The binder covers a surface of the type-2 ice-structuring protein of Hemitripterus americanus where a helix meets several loops.

Target sequence: QRAPPNCPAGWQPLGDRCIYYETTAMTWALAETNCMKLGGHLASIHSQEEHSFIQTLNAGVVWIGGSACLQAGAWTWSDGTPMNFRSWCSTKPDDVLAACCMQMTAAADQCWDDLPCPASHKSVCAMTF

Starting minibinder: GMTKKEEDEYFFFIIASPFRASYKYLKKEGKSQEEIKEYAVEIFKAVKELGLVDKFIEYVKKEIKPLFEPKIYNDLLKWLKEVQ

Folding the sequences together gives this model.
Amino acid sequence: QRAPPNCPAGWQPLGDRCIYYETTAMTWALAETNCMKLGGHLASIHSQEEHSFIQTLNAGVVWIGGSACLQAGAWTWSDGTPMNFRSWCSTKPDDVLAACCMQMTAAADQCWDDLPCPASHKSVCAMTF
Amino acid sequence: GMTKKEEDEYFFFIIASPFRASYKYLKKEGKSQEEIKEYAVEIFKAVKELGLVDKFIEYVKKEIKPLFEPKIYNDLLKWLKEVQ
């Protein structure tokens, strides 16, 4: 049976996904493990529609599920879904090995930037039903 | 559940490689080995909650030992064994 249409308390529906804005700032790795404890992963983003929805939840810097820490230039989502949509800020990613974790920036369009993984930021979790 | 291969890939992708990158970054920023160990401990606590401790102990012994001074490494390893 497919998961029920409603999301757990505190989570917002988006298609067949539930999205949660985690306001506690933490490092990228801790944010991912936090999302997993809640039943999901750091959010992957696969369309402008999904990107715009996540923007409605926050206006600042948030960790999302992208990482290139295994291999520079090879960005993948922590939930294992394909990297089939991109919304990088101009000139990004710059693929510095130490800055291999992905965030949505505080820019008006919340374009993506690569940042050092131990920086502490709020985050967005997602799960699929 | 995940297969053993999927668990290994997830651990390496999500935990090990971001930690290696973070170590280099924190060291370049002037953090002490003790401060970097504290970051490692926070990650390791989360790994325990996910049930990945056995894989983590192997990673610590193989990949993390060379990054730390022996005293700090031994403290970290002792902590990991105590929390099982």

All structures and binding effects described here are computed, and none is measured.

At the start, binder helix 1 runs across the target's Trp28, Cys69, Leu70 and Pro118. Binder helix 2 lies along the target's Leu30, Thr33, Met36 and Lys37. Every mutation is in the binder, and each variant is built from and compared with the best design so far.

## Variant 1

Problem: What happens with P18L, A21V and Y25M in helix 1 and Y39T in helix 2?

Solution: Predicted affinity is about the same, so the starting design stays. In a shifted pose, Leu18 trades the target's Trp28 for Cys117, and Val21 moves from target Cys69 to Ala98. Met25 leaves target Pro116 and Pro118 for Leu97, while the short Thr39 loses steady contact. The new packing may offset the old.

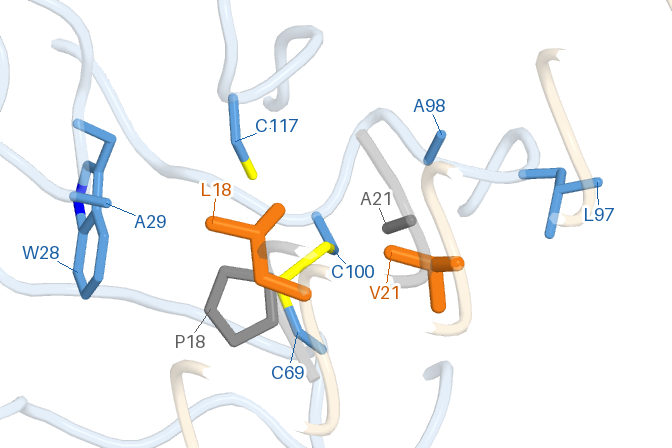
P18L and A21V near target Trp28, Cys69 and Ala98, with old side chains gray, new ones orange and target residues blue. Each close-up shows one of several predicted models, with close polar atoms joined by dashes; the text goes by what most predictions agree on, which may be fewer bonds.

## Variant 2

Problem: How does the binder fare with P18W, S22I, Y39N and I43R?

Solution: It ranks far lower and is dropped. The original residues pack against the target's Trp28, Cys69, Pro118, Thr27 and Leu30. Bulky tryptophan and charged arginine may fit this largely nonpolar surface poorly, but the variant cannot be placed reliably enough to tell.

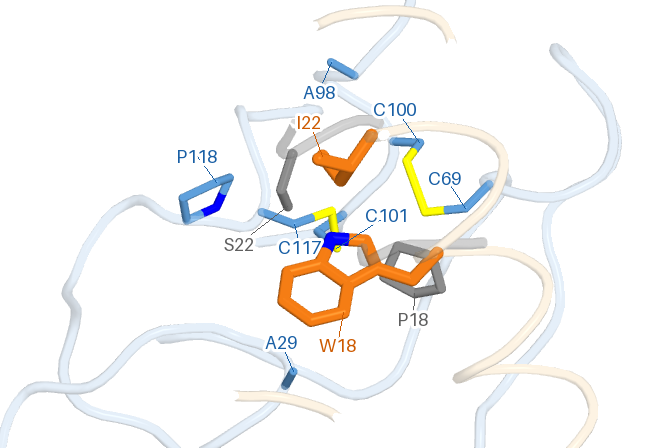
P18W and S22I with target Cys69, Cys117 and Pro118.

## Variant 3

Problem: What follows from Y25V, Y39S and E49D?

Solution: Predicted affinity falls sharply, and the starting design stays. Both tyrosines originally rest on target Pro118, and Glu49 forms a salt bridge with target Lys37. Shorter side chains may not reach these partners, although the new arrangement is too uncertain to confirm this.

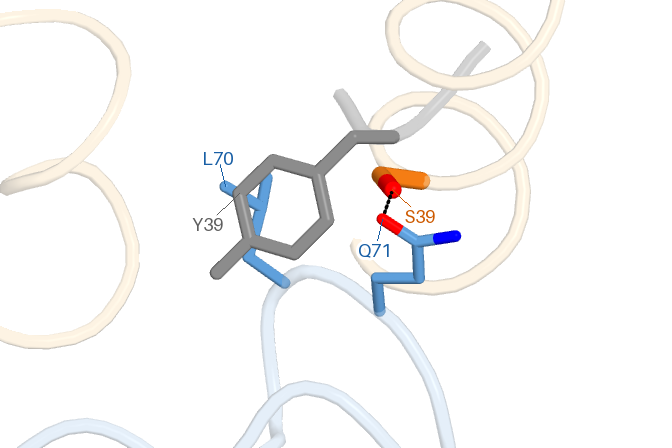
Y39S, with the old binder laid onto the new pose, and target Leu70 and Gln71.

## Variant 4

Problem: Where does a variant with F12M, P18K and Y39F rank?

Solution: It ranks far lower and is set aside. Phe12 originally touches target Leu70, and Tyr39 touches target Thr27 and Pro118. No trustworthy pose shows what their replacements do. One plausible cost is Lys18, which puts a charge where proline meets the target's nonpolar Trp28 and Cys69.

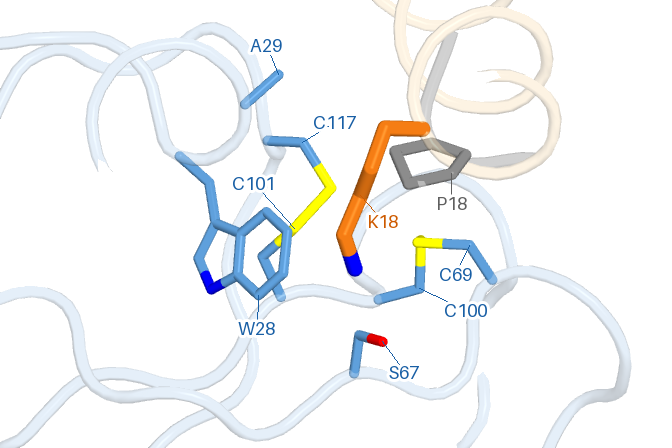
P18K with target Trp28, Cys69 and Cys117.

## Variant 5

Problem: Helix 1 receives F13Y, I14F and S17L. What is the effect?

Solution: The prediction is roughly level, and nothing carries forward. Tyr13 and Leu17 keep their predecessors' partners around target Leu70. The larger Phe14 leaves target Glu32 and reaches Ser67 and Trp77. Elsewhere, Pro18 loses target Trp28 and Ile43 loses target Leu30, so the added bulk seems merely to redistribute the packing.

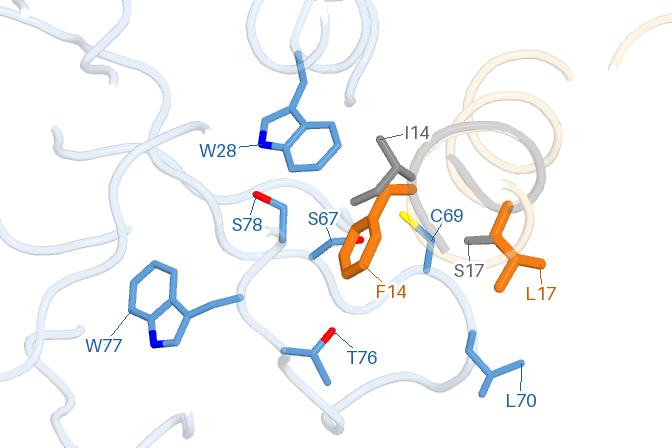
I14F and S17L near target Trp28, Cys69, Leu70 and Trp77.

## Variant 6

Problem: What do F13L in helix 1, L50N in helix 2 and I72F in helix 4 do together?

Solution: Predicted affinity rises, making this the best design so far. Leu13 still packs against target Leu70, Asn50 gives up target Met36 and only grazes Thr33, and position 72 stays off the interface. These contacts do not explain the gain. It may come from helix 1 resettling, as Tyr10 gains a hydrogen bond to target Thr33, Ile14 meets target Ala29 and Pro18 reaches target Cys117.

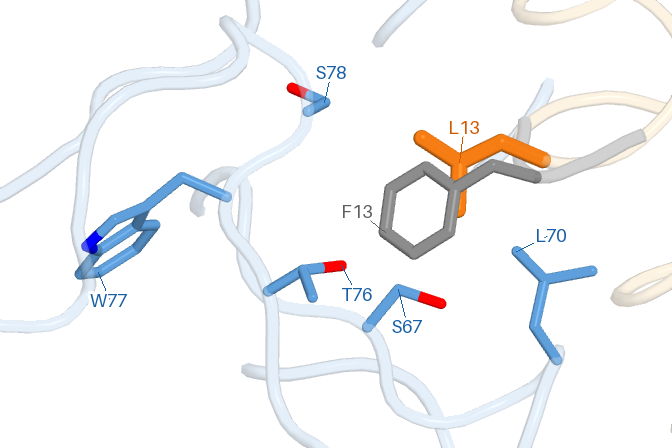
F13L near target Leu70, Thr76 and Ser78.

## Variant 7

Problem: How do L13F, S22Y and E49Q change the prediction?

Solution: The variant comes out far behind, so variant 6 stays. Phe13 keeps target Leu70, and Tyr22 adds target Pro116 to Pro118. Neutral Gln49 replaces the salt bridge to target Lys37 with a hydrogen bond, while Pro18 loses target Trp28 and Leu26 loses target Pro118. Both the missing charge and crowding by Tyr22 could contribute.

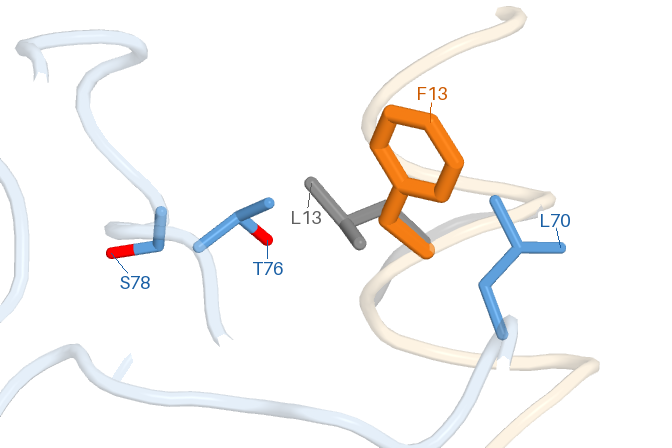
L13F beside target Leu70, Thr76 and Ser78.

## Variant 8

Problem: What results from E7M, P18V and L26M in helix 1, with I64K in helix 3?

Solution: Predicted affinity is much higher, and this becomes the best design so far. Met7 finds target His41, where glutamate has no steady partner. Val18 keeps the target's Trp28, Cys69 and Cys117 and adds Cys101. Met26 retains target Pro118, and position 64 remains out of contact.

The pose also shifts, moving Tyr10 from target Thr33 and Met36 to hydrogen bonds with target Thr76 and the Trp77 backbone. Valine offers a compact nonpolar side chain and the backbone NH that proline lacks, which may help seat the helix, though its share of the gain is not isolated.

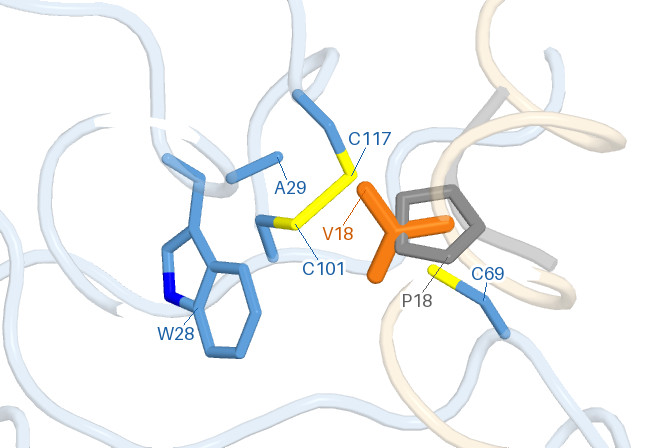
P18V among target Trp28, Cys69, Cys101 and Cys117.

## Variant 9

Problem: Where do Y10H, Y25W and E49T leave the design?

Solution: It ranks about the same, and variant 8 stays. His10 loses the hydrogen bond to target Thr76 but bonds to the backbone of Trp77 and Ser78. Trp25 covers target Pro116 and Pro118 as tyrosine does, suggesting that these rings can do similar jobs. Thr49 packs against target Lys37, which Glu49 only brushes in variant 8, so there is no salt bridge to lose.

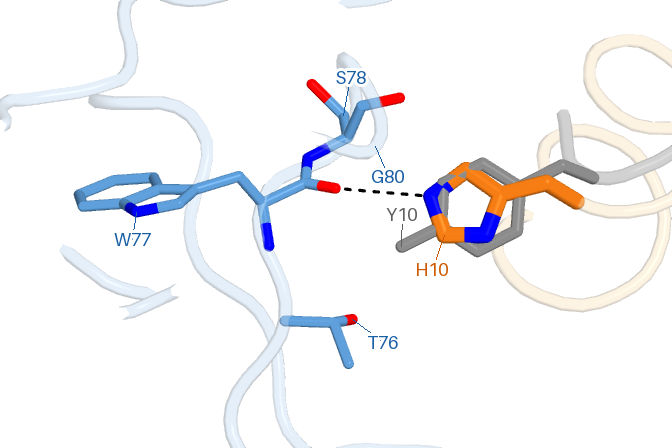
Y10H beside target Thr76, Trp77, Ser78 and Gly80.

## Variant 10

Problem: Helix 2 receives V41Q, E42D and N50L. What is the outcome?

Solution: Predicted affinity hardly moves, and the mutations are not kept. Position 41 has no steady target contact either way, and the shorter Asp42 nearly loses target Leu30. Leu50 swaps asparagine's hydrogen bonds to the target backbone for broader packing across Thr33, Met36 and Lys37. These changes may cancel out.

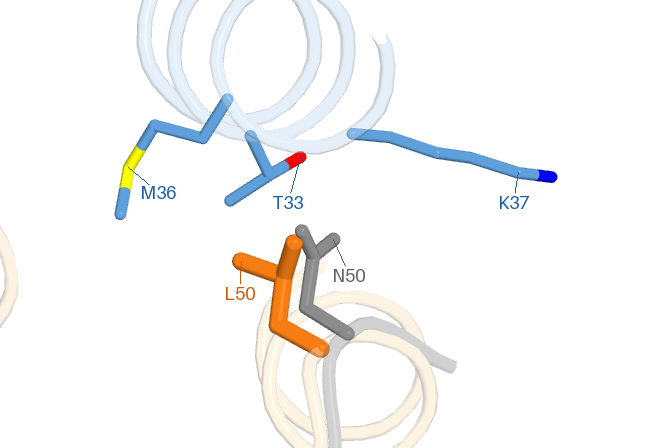
N50L against target Thr33, Met36 and Lys37.

## Variant 11

Problem: What happens when N50L comes with L13D and F72I?

Solution: The variant ranks slightly higher and becomes the best design so far. Leu50 again replaces hydrogen bonds with packing along the target's Thr33, Met36 and Lys37. Asp13 lets go of target Leu70, and position 72 still has no partner. Because N50L also appears in the level variant 10, the small gain cannot be assigned to it alone.

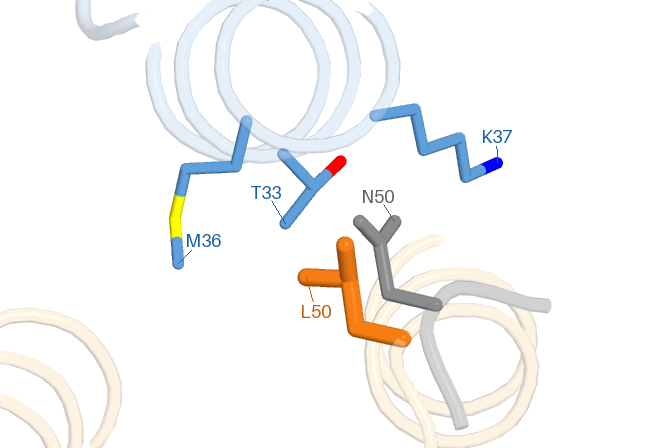
N50L beside target Thr33, Met36 and Lys37.

## Variant 12

Problem: How does helix 1 respond to F11Y, I14L and V18I?

Solution: The prediction is essentially a tie, so variant 11 stays. Tyr11 keeps target Thr33 and Met36, adding packing on Glu32 and a hydrogen bond to Thr33. Leu14 retains target Trp28 and Ser78, and Ile18 extends to target Ala29 and Cys101. Losses farther along may balance this, as Ala21 leaves target Cys69 and Tyr25 leaves target Ala98.

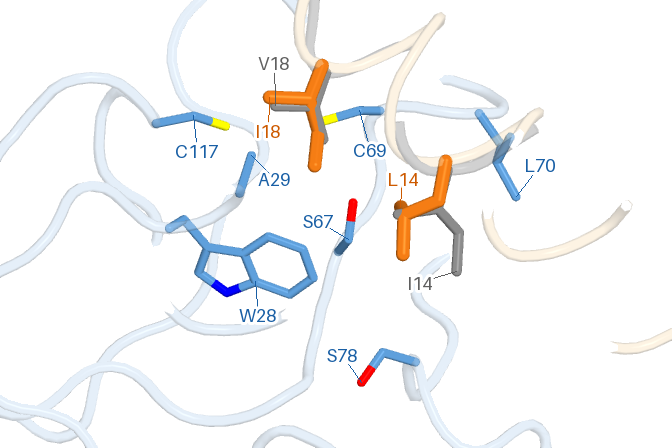
V18I and I14L near target Trp28, Cys69, Ser78 and Cys117.

## Variant 13

Problem: What is the effect of V18P and K24L in helix 1, with K61E in helix 3?

Solution: Predicted affinity is lower, and the variant is dropped. Pro18 touches the target's Trp28, Cys69 and Cys117 just as valine does, and positions 24 and 61 remain off the interface. However, Met7 loses target Asp79, and Tyr10 moves from target Trp77 and Ser78 back to Thr33 and Met36. This roughly reverses its move in variant 8, suggesting that proline alters how the helix sits, though replacing the lysines may also matter.

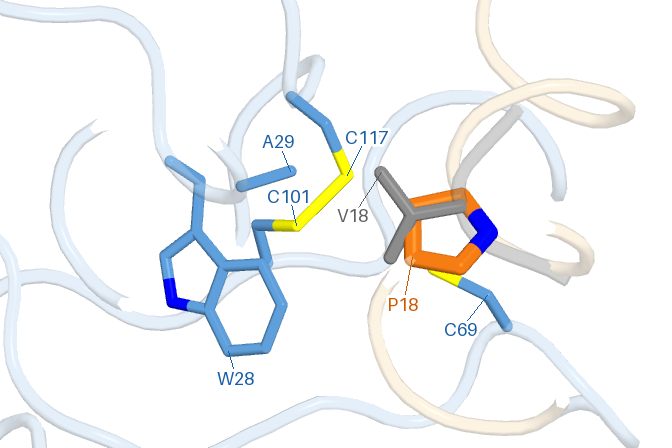
V18P among target Trp28, Cys69 and Cys117.

## Variant 14

Problem: How does a variant with M7H, F11M, I14Q and L52I compare?

Solution: It comes out about even in the prediction and is not kept. His7 leaves target Asp79 and skims His41. Met11 keeps target Met36 but loses Thr33, polar Gln14 keeps target Ser78 but loses Trp28, and Ile52 in helix 3 gives up a faint touch on target Met36. The thinner contacts do not explain the unchanged result.

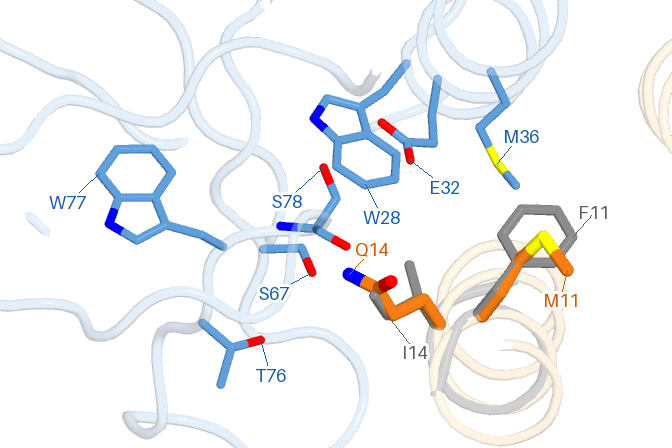
I14Q and F11M near target Trp28, Met36 and Ser78.

## What the target wants

The best design overall is variant 11, which ranks far higher than the start and differs from it by E7M, F13D, P18V, L26M and I64K.

Final sequence: GMTKKEMDEYFFDIIASVFRASYKYMKKEGKSQEEIKEYAVEIFKAVKELGLVDKFIEYVKKEKKPLFEPKIYNDLLKWLKEVQ

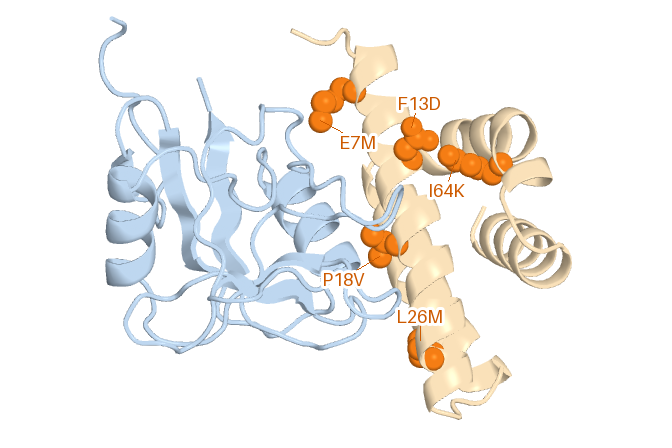
The final complex, with the target pale blue, the binder pale orange and side chains that differ from the start as orange spheres.

The predictions favor a branched nonpolar residue, valine or isoleucine, at binder position 18 against the target's Trp28, Cys69 and Cys117. Toward one end of that helix, they favor a hydrogen-bonding ring at position 10, tyrosine or histidine, facing the backbone of target Trp77. Toward the other, tyrosine or tryptophan at position 25 joins Tyr39 of helix 2 in covering target Pro118. Binder Phe11 and Leu50 pack along the target's helix, and Glu49 pairs with its Lys37. Binder positions 11, 13, 14 and 50 appear to tolerate varied side chains.

The predictions disfavor combinations that put proline, lysine or tryptophan at binder position 18, enlarge Ser22, or shorten Tyr25, Tyr39 and Glu49 together. Replacing Glu49 accompanies large predicted losses where it forms a salt bridge, but not where it does not. Since every variant combines mutations, each of these preferences remains an inference.